Our target is an acyl-ACP thioesterase N-terminal hotdog domain-containing protein from Flavobacteriaceae.

Here is its sequence: MKRKFSKTFVVTKAAIDDLNHVNNVVYLQWCMDIAEQHWEERAVQSVKDEYVWVALNHYISYKAASFEGDELVIETWIVSLEGVKSERKYKIYRPKDNKTIVEAKTEWCLLKSETKRPSRVPKEIQDMF

And here is the starting minibinder: SNEIKFLMIIEDGKWKLTFLRDGKWITWVFTRIGGELILTKTRPATDEEVAFYKRVEAEVENQ

Co-folded model of the target and the binder:
């Protein structure tokens, strides 16, 4: 069962590259931003103080271009929380024409804040998602 | 479909993404401006950032 977290936003001029469409690095920015927002919404302060996530890799599939003024929806959800890792997926789409823009996934590793070393994902964090 | 291998950590509202591109270690720094996460700086990665990347990668592979 997916517990999706989503945001709606409008593409601004700041996102546009010299080819007049959204710069590919900006899609990464949006994915990382919503991942942080999702974590900030679900995690209690003690957990945020004790742990930090680092992204290990990001896979992105560009399905269509998006442009300044487009209204987009970004969705994200946790696929797995196993060992020291979490797999997170994303979908970005344009509701006006139901066009999928991007599908992506990130592999995250949980670290203890104090040591910056990988830590197994505790049950408390697993229960938050 | 593109894979980007990197290490990204969030400290004090800044996101640092360290990765290897064309034989060079690069760090991108993102800063939250006006509620948006914006790429504000591209620079060579520091030796400490590269060492951190390699340590975490090795430790994860040994899990």
């Amino acid at each position: 069962m997916k517990r999706k977290f989503s945001k709606t936003f409008v593409v601004t001029k700041a996102a546009i590259d010299d080819l007049n469409h959204v710069n590919n690095v900006v899609y990464l920015q949006w994915c990382m931003d919503i991942a942080e927002q999702h974590w900030e919404e679900r995690a209690v302060q003690s957990v945020k103080d004790e742990y930090v996530w680092v992204a290990l890799n990001h896979y992105i599939s560009y399905k269509a271009a998006s442009f300044e003024g487009d209204e987009l929806v970004i969705e994200t959800w946790i696929v797995s929380l196993e060992g020291v890792k979490s797999e997170r997926k994303y979908k970005i789409y344009r509701p006006k024409d139901n066009k999928t823009i991007v599908e992506a996934k990130t592999e995250w590793c949980l670290l203890k804040s104090e040591t910056k070393r990988p830590s197994r994902v505790p049950k408390e964090i697993q229960d938050m998602f | 479909s593109n894979e980007i291998k990197f290490l990204m950590i969030i400290e004090d509202g800044k996101w640092k993404l360290t990765f290897l591109r064309d034989g060079k270690w690069i760090t991108w720094v993102f800063t939250r401006i006006g509620g948006e996460l914006i790429l504000t700086k591209t620079r060579p990665a520091t030796d400490e950032e590269v060492a951190f990347y390699k340590r975490v990668e090795a430790e994860v592979e040994n899990q």

Nothing here is measured in an experiment; structures and binding effects alike are computational predictions.

Relative to the starting design, N2M makes the predicted interaction with the target neither stronger nor weaker. Asn2, in the binder's first strand, forms a backbone hydrogen bond with the target's Ile60. Methionine keeps that bond and lays its side chain against the target's Ile60 and Tyr62, while the binder's Ser1 picks up the target's Tyr59. The extra contact brings no clear benefit, so we keep the starting design.

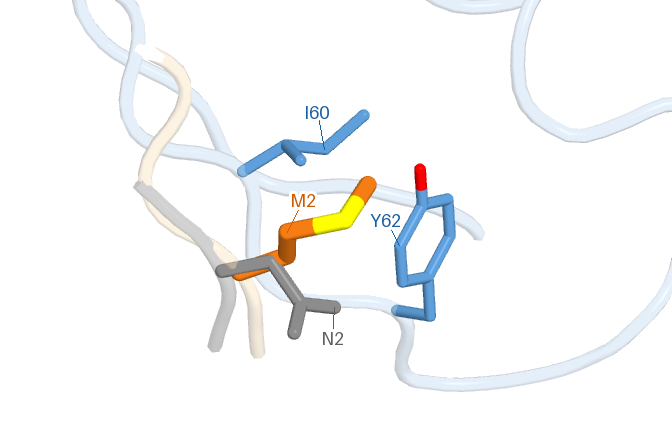
N2M beside the target's Ile60 and Tyr62, with the old side chain in gray, the new one in orange and target residues in blue. Each close-up shows one of several predicted models, with close polar atoms joined by dashes; the discussion ignores those that don't recur across predictions.

With E11Q, the complex is predicted to form just as readily. Neither glutamate nor glutamine makes a lasting contact with the target from this spot in the second strand, which probably explains why the charge is dispensable. We keep Glu11.

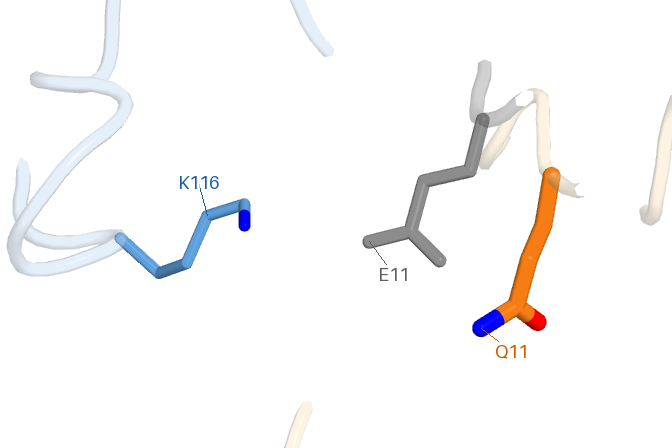
E11Q, shown with the target's Lys116.

Let's talk about F6T+L7I+E59S. It hurts predicted binding. The binder's Phe6, in a loop, lies across the target's Ala55, Asn57 and His58; the smaller threonine reaches only Asn57 of these, though the backbone bond to the target's Leu56 survives. Isoleucine at position 7 meets the target's Val54, as leucine does. In the binder's helix, Ser59 gives up the salt bridge to the target's Arg117, and Phe52 and Arg55 let go of the target's Lys116. Either the lost ring or the lost charge could matter, and we keep none of these changes.

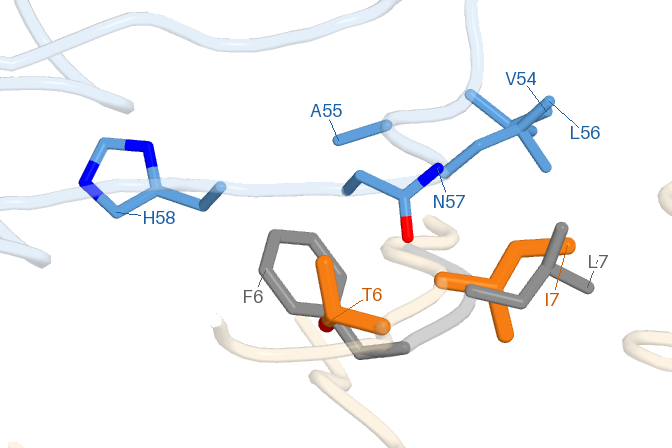
F6T and L7I along the target's Val54 to His58.

Relative to the best design so far, still our starting sequence, S1N leaves the modelled interaction about as strong. The binder's terminal serine only grazes the target's Ile60 and Ser61, and asparagine finds no steady partner. Ser1 stays.

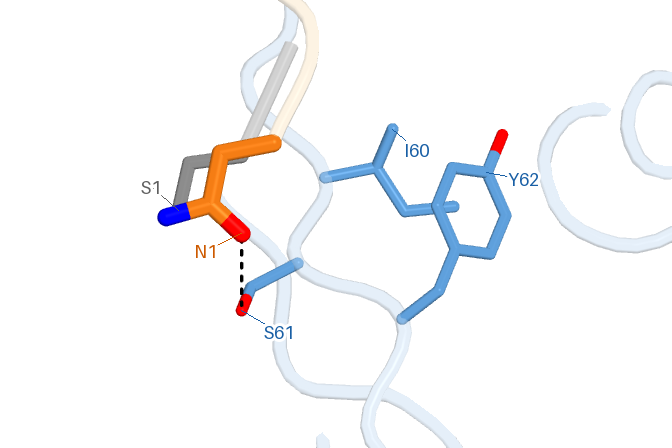
S1N with the target's Ile60, Ser61 and Tyr62.

With E57H, the complex is predicted to form more readily. Glu57, on the binder's helix, has no stable contact with the target, whereas histidine rests against the target's Leu56. The binder's Phe6 now touches that leucine too, although its Leu37 loses contact with the target's Asp33. A largely neutral ring is plausibly a better neighbor for leucine than a carboxylate is. We carry E57H forward.

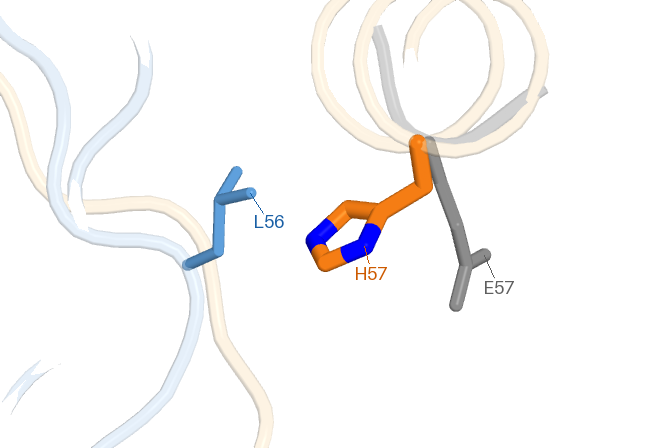
E57H and the target's Leu56.

Let's talk about K5Q. It doesn't change predicted binding. Lysine and glutamine, here in the first strand, both just brush the target's Leu56 and Asn57, so the positive charge seems to contribute little. We keep Lys5.

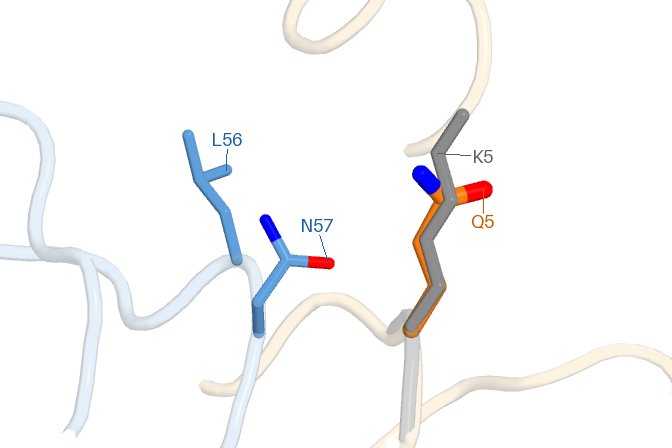
K5Q beside the target's Leu56 and Asn57.

Relative to the best design so far, K5R makes the computed interaction neither stronger nor weaker. Arginine preserves the charge and the same glancing contact with the target's Leu56 and Asn57. Elsewhere, a hydrogen bond appears between the binder's Trp15 and the target's Glu36, without evident benefit. Again, Lys5 stays.

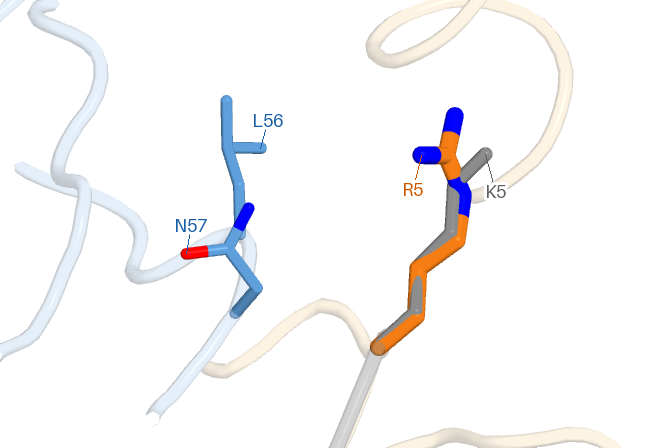
K5R beside the target's Leu56 and Asn57.

With V60D, the complex is predicted to form far less readily. Val60, on the binder's helix, nestles against the target's Leu56, Lys85 and Cys109. With aspartate, the binder can't be placed reliably on the target, so we have no new contacts to read. The likely problem is the cost of stripping water from a charged group to put it in a largely nonpolar site. We keep valine.

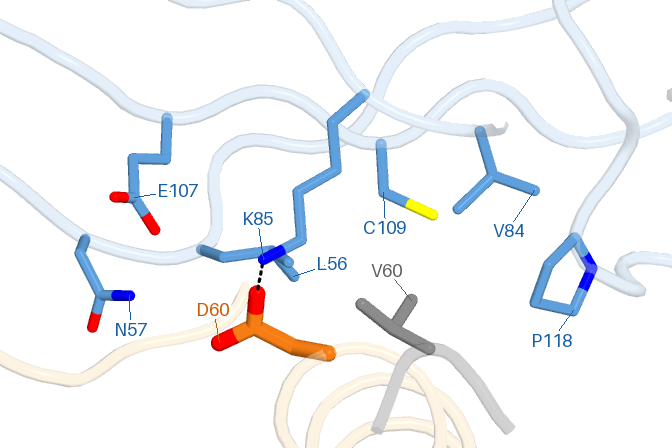
V60D among target residues including Leu56, Lys85 and Cys109.

Let's talk about I4M. It helps predicted binding a great deal. Yet isoleucine and methionine make the same backbone hydrogen bond from the first strand to the target's His58. Farther away, the binder's Trp15 gains a hydrogen bond to the target's Glu36, and its Leu37 regains the target's Asp33. These contacts don't really explain so large an effect; perhaps a flexible, unbranched side chain lets the binder settle better. I4M joins E57H.

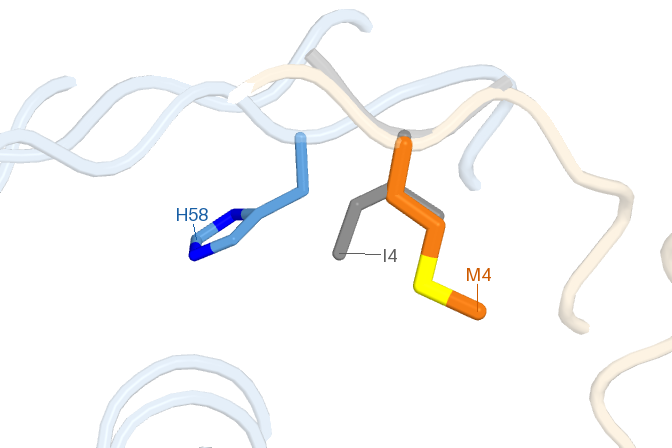
I4M and the target's His58.

Relative to that new best design, R55Q+H57F+E61D makes the predicted interaction far weaker. All three changes sit on the binder's helix. Arg55 hydrogen-bonds to the backbone of the target's Lys116 and lies against the target's Arg117, despite their like charges; glutamine hardly reaches either. Phenylalanine at 57 still meets the target's Leu56, and neither acid at 61 has a steady partner. The binder's Phe6 also loses the target's Leu56, and its Ile9 loses the target's Val52 and Lys116. We can't assign the damage to one change, and we drop all three.

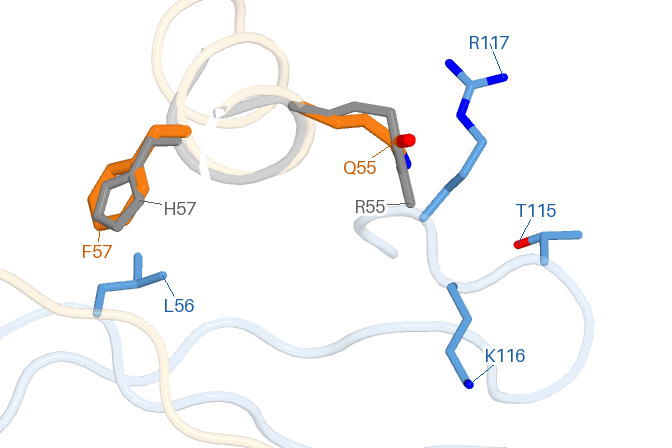
R55Q and H57F with the target's Leu56, Thr115, Lys116 and Arg117.

With N2D+E3F+I10K, the complex is predicted to form more readily. In the binder's first strand, Asp2 keeps the backbone bond to the target's Ile60 and adds contact with its Tyr62. Phenylalanine at 3 covers the target's Asn57 and Tyr59, where glutamate meets only the tyrosine. In the binder's second strand, Ile10 scarcely reaches the target's Glu36, but lysine forms a salt bridge with it. Both the broader surface and the charge pairing make chemical sense, though their effects aren't separated here. We carry all three forward.

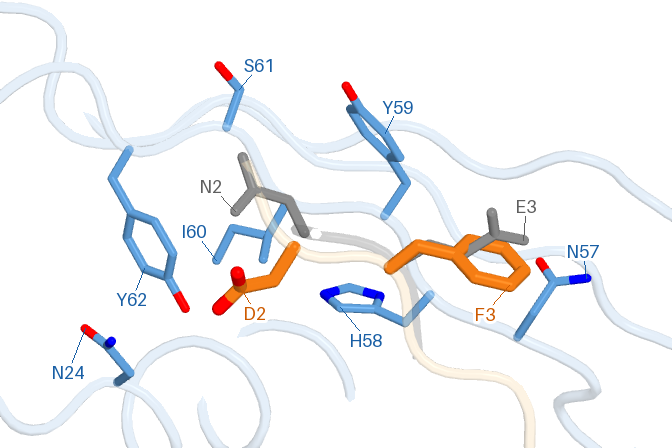
N2D and E3F with target residues including Asn57, Tyr59, Ile60 and Tyr62.

Let's talk about D2N+F3Y+E59D. It leaves predicted binding about the same. Asparagine at 2 trades the target's Tyr62 for closer contact with its Tyr59 and Ile60, while the binder's Ser1 loses that Tyr59. Tyrosine at 3 keeps phenylalanine's partners. On the helix, the shorter aspartate still touches the target's Pro118 but loses the salt bridge to its Arg117. That bridge may be dispensable, or the other changes may compensate. We adopt none of them.

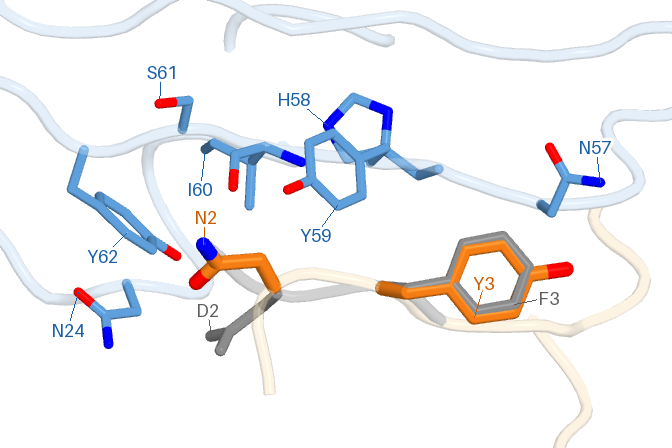
D2N and F3Y with target residues including Asn57, Tyr59, Ile60 and Tyr62.

Relative to the best design so far, M8F makes the modelled interaction neither stronger nor weaker. From the second strand, both residues touch the target's Met32 and pair with the backbone of its Ala55. Phenylalanine also reaches the target's Trp108, but the binder's Trp15 loses that same partner. It looks like an even exchange, and Met8 stays.

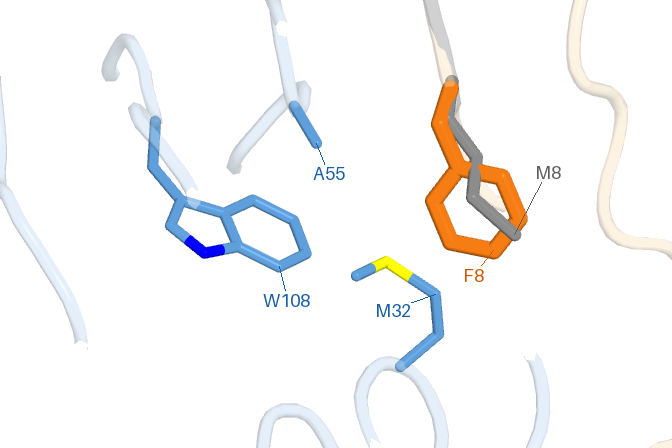
M8F among the target's Met32, Ala55 and Trp108.

With M4V, the complex is predicted to form less readily. The backbone bond to the target's His58 is intact, so again the contacts offer no explanation. Notice, though, that valine and isoleucine both branch close to the backbone, and both fare worse than methionine. This position may prefer a longer, unbranched chain. We keep Met4.

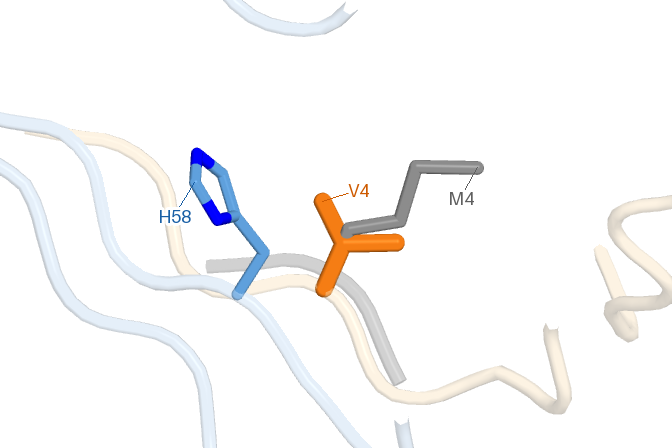
M4V and the target's His58.

Let's talk about F6A. It hurts predicted binding. By now the binder's Phe6 spreads over the target's Ala55, Leu56, Asn57 and His58, and alanine retains only the backbone bond to Leu56. Because this change comes alone, it points to the ring's coverage of the target strand, and suggests that threonine here contributes to the loss with F6T+L7I+E59S. Phe6 stays.

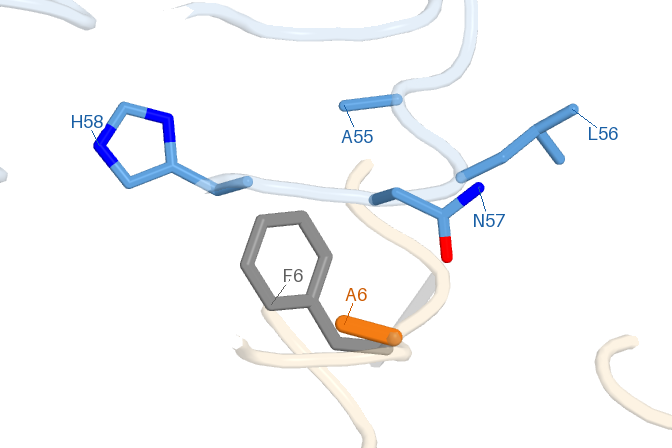
F6A along the target's Ala55 to His58.

Relative to the best design so far, D2N alone leaves the predicted interaction about as strong. The backbone bond to the target's Ile60 persists as the side chain shifts from the target's Tyr62 to its Tyr59 and Ile60, and the binder's Ser1 again loses its hold. We keep Asp2, but the gain from N2D+E3F+I10K now seems more likely to come from position 3, position 10 or both.

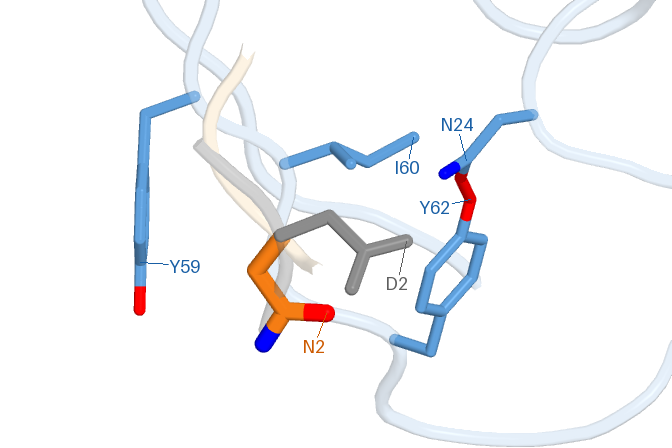
D2N with the target's Asn24, Tyr59, Ile60 and Tyr62.

With F3H, the complex is expected to form as readily. Histidine still lies against the target's Tyr59 and now hydrogen-bonds to its Asn57. Nearby, the binder's Leu7 gains the target's Leu56, while the binder's Ser1 and Phe6 lose the target's Tyr59 and Asn57, respectively. Position 3 appears to accept several kinds of ring, and we stay with phenylalanine.

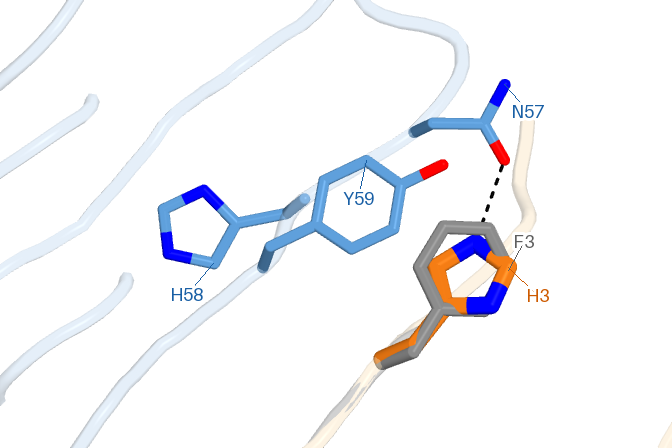
F3H beside the target's Asn57, His58 and Tyr59.

Let's talk about I9Q. It doesn't change predicted binding. Ile9, in the binder's second strand, touches the target's Val52, Val54 and Lys116, while glutamine merely skims Val54. The contacts would suggest a cost and don't explain its absence. We keep Ile9.

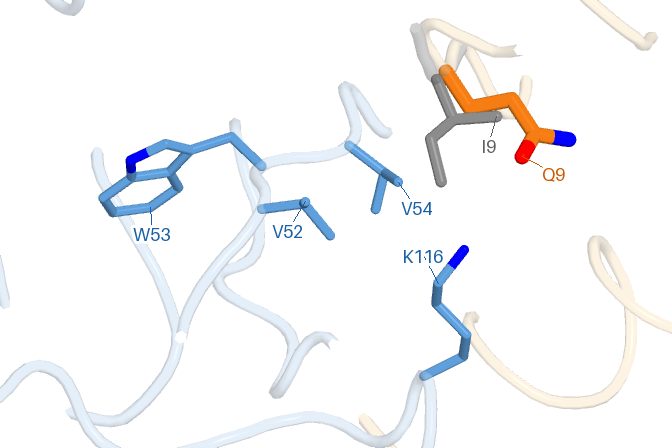
I9Q with the target's Val52, Trp53, Val54 and Lys116.

Relative to the best design so far, R55Q makes the predicted interaction neither stronger nor weaker. The helix loses its hydrogen bond to the backbone of the target's Lys116 and most of this position's contact with the target's Arg117, but removing a like charge may offset that. The large loss with R55Q+H57F+E61D therefore probably involves the other changes or their combination, though the surrounding sequence differs here. Arg55 stays.

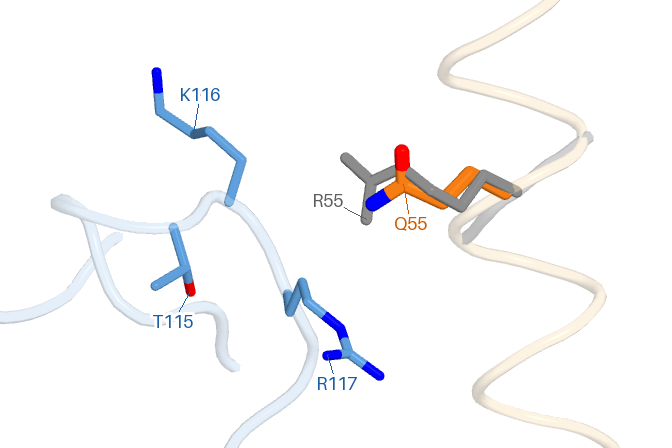
R55Q beside the target's Thr115, Lys116 and Arg117.

The best design overall carries N2D+E3F+I4M+I10K+E57H. It is predicted to bind far better than the start, with a confidently modelled interface.

Here is its sequence: SDFMKFLMIKEDGKWKLTFLRDGKWITWVFTRIGGELILTKTRPATDEEVAFYKRVHAEVENQ

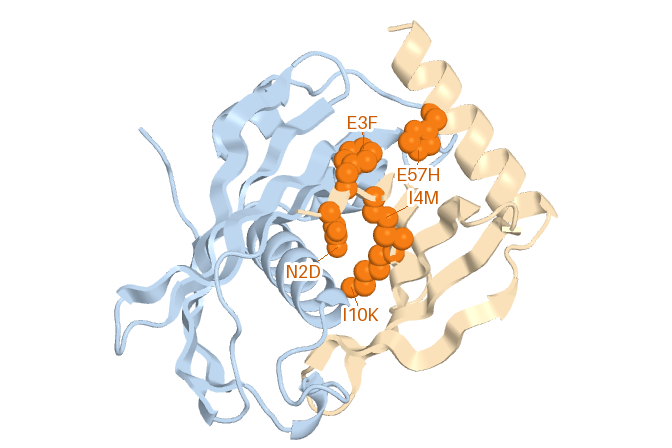
The whole final complex, with the target in pale blue, the binder in pale orange and side chains that differ from the start as orange spheres.

So what does this target want from a binder? The predictions favor backbone pairing from binder positions 2, 4, 6 and 8 to the target strand running from Ala55 to Ile60. Along that stretch, they favor methionine at 4 and a broad aromatic side chain at 6. Position 8 accepts methionine or phenylalanine, and position 3 accepts several rings. A ring at 3 and a lysine at 10, facing the target's Glu36, belong to a favorable combination whose parts remain unresolved.

On the binder's helix, the predictions favor histidine over glutamate at 57 and a nonpolar valine at 60, both against the target's Leu56. The binder's Trp15, Trp28, Phe30, Arg32, Leu37 and Leu39 also meet the target's helical face from Val25 to Glu36, but no design tests their importance. Binder positions 1, 2, 5, 9, 11 and 55 tolerate the single changes tried.

What the predictions tell us to avoid is valine or isoleucine at 4, a small side chain at 6, the combination R55Q+H57F+E61D, and an aspartate in the largely nonpolar site that holds the binder's Val60.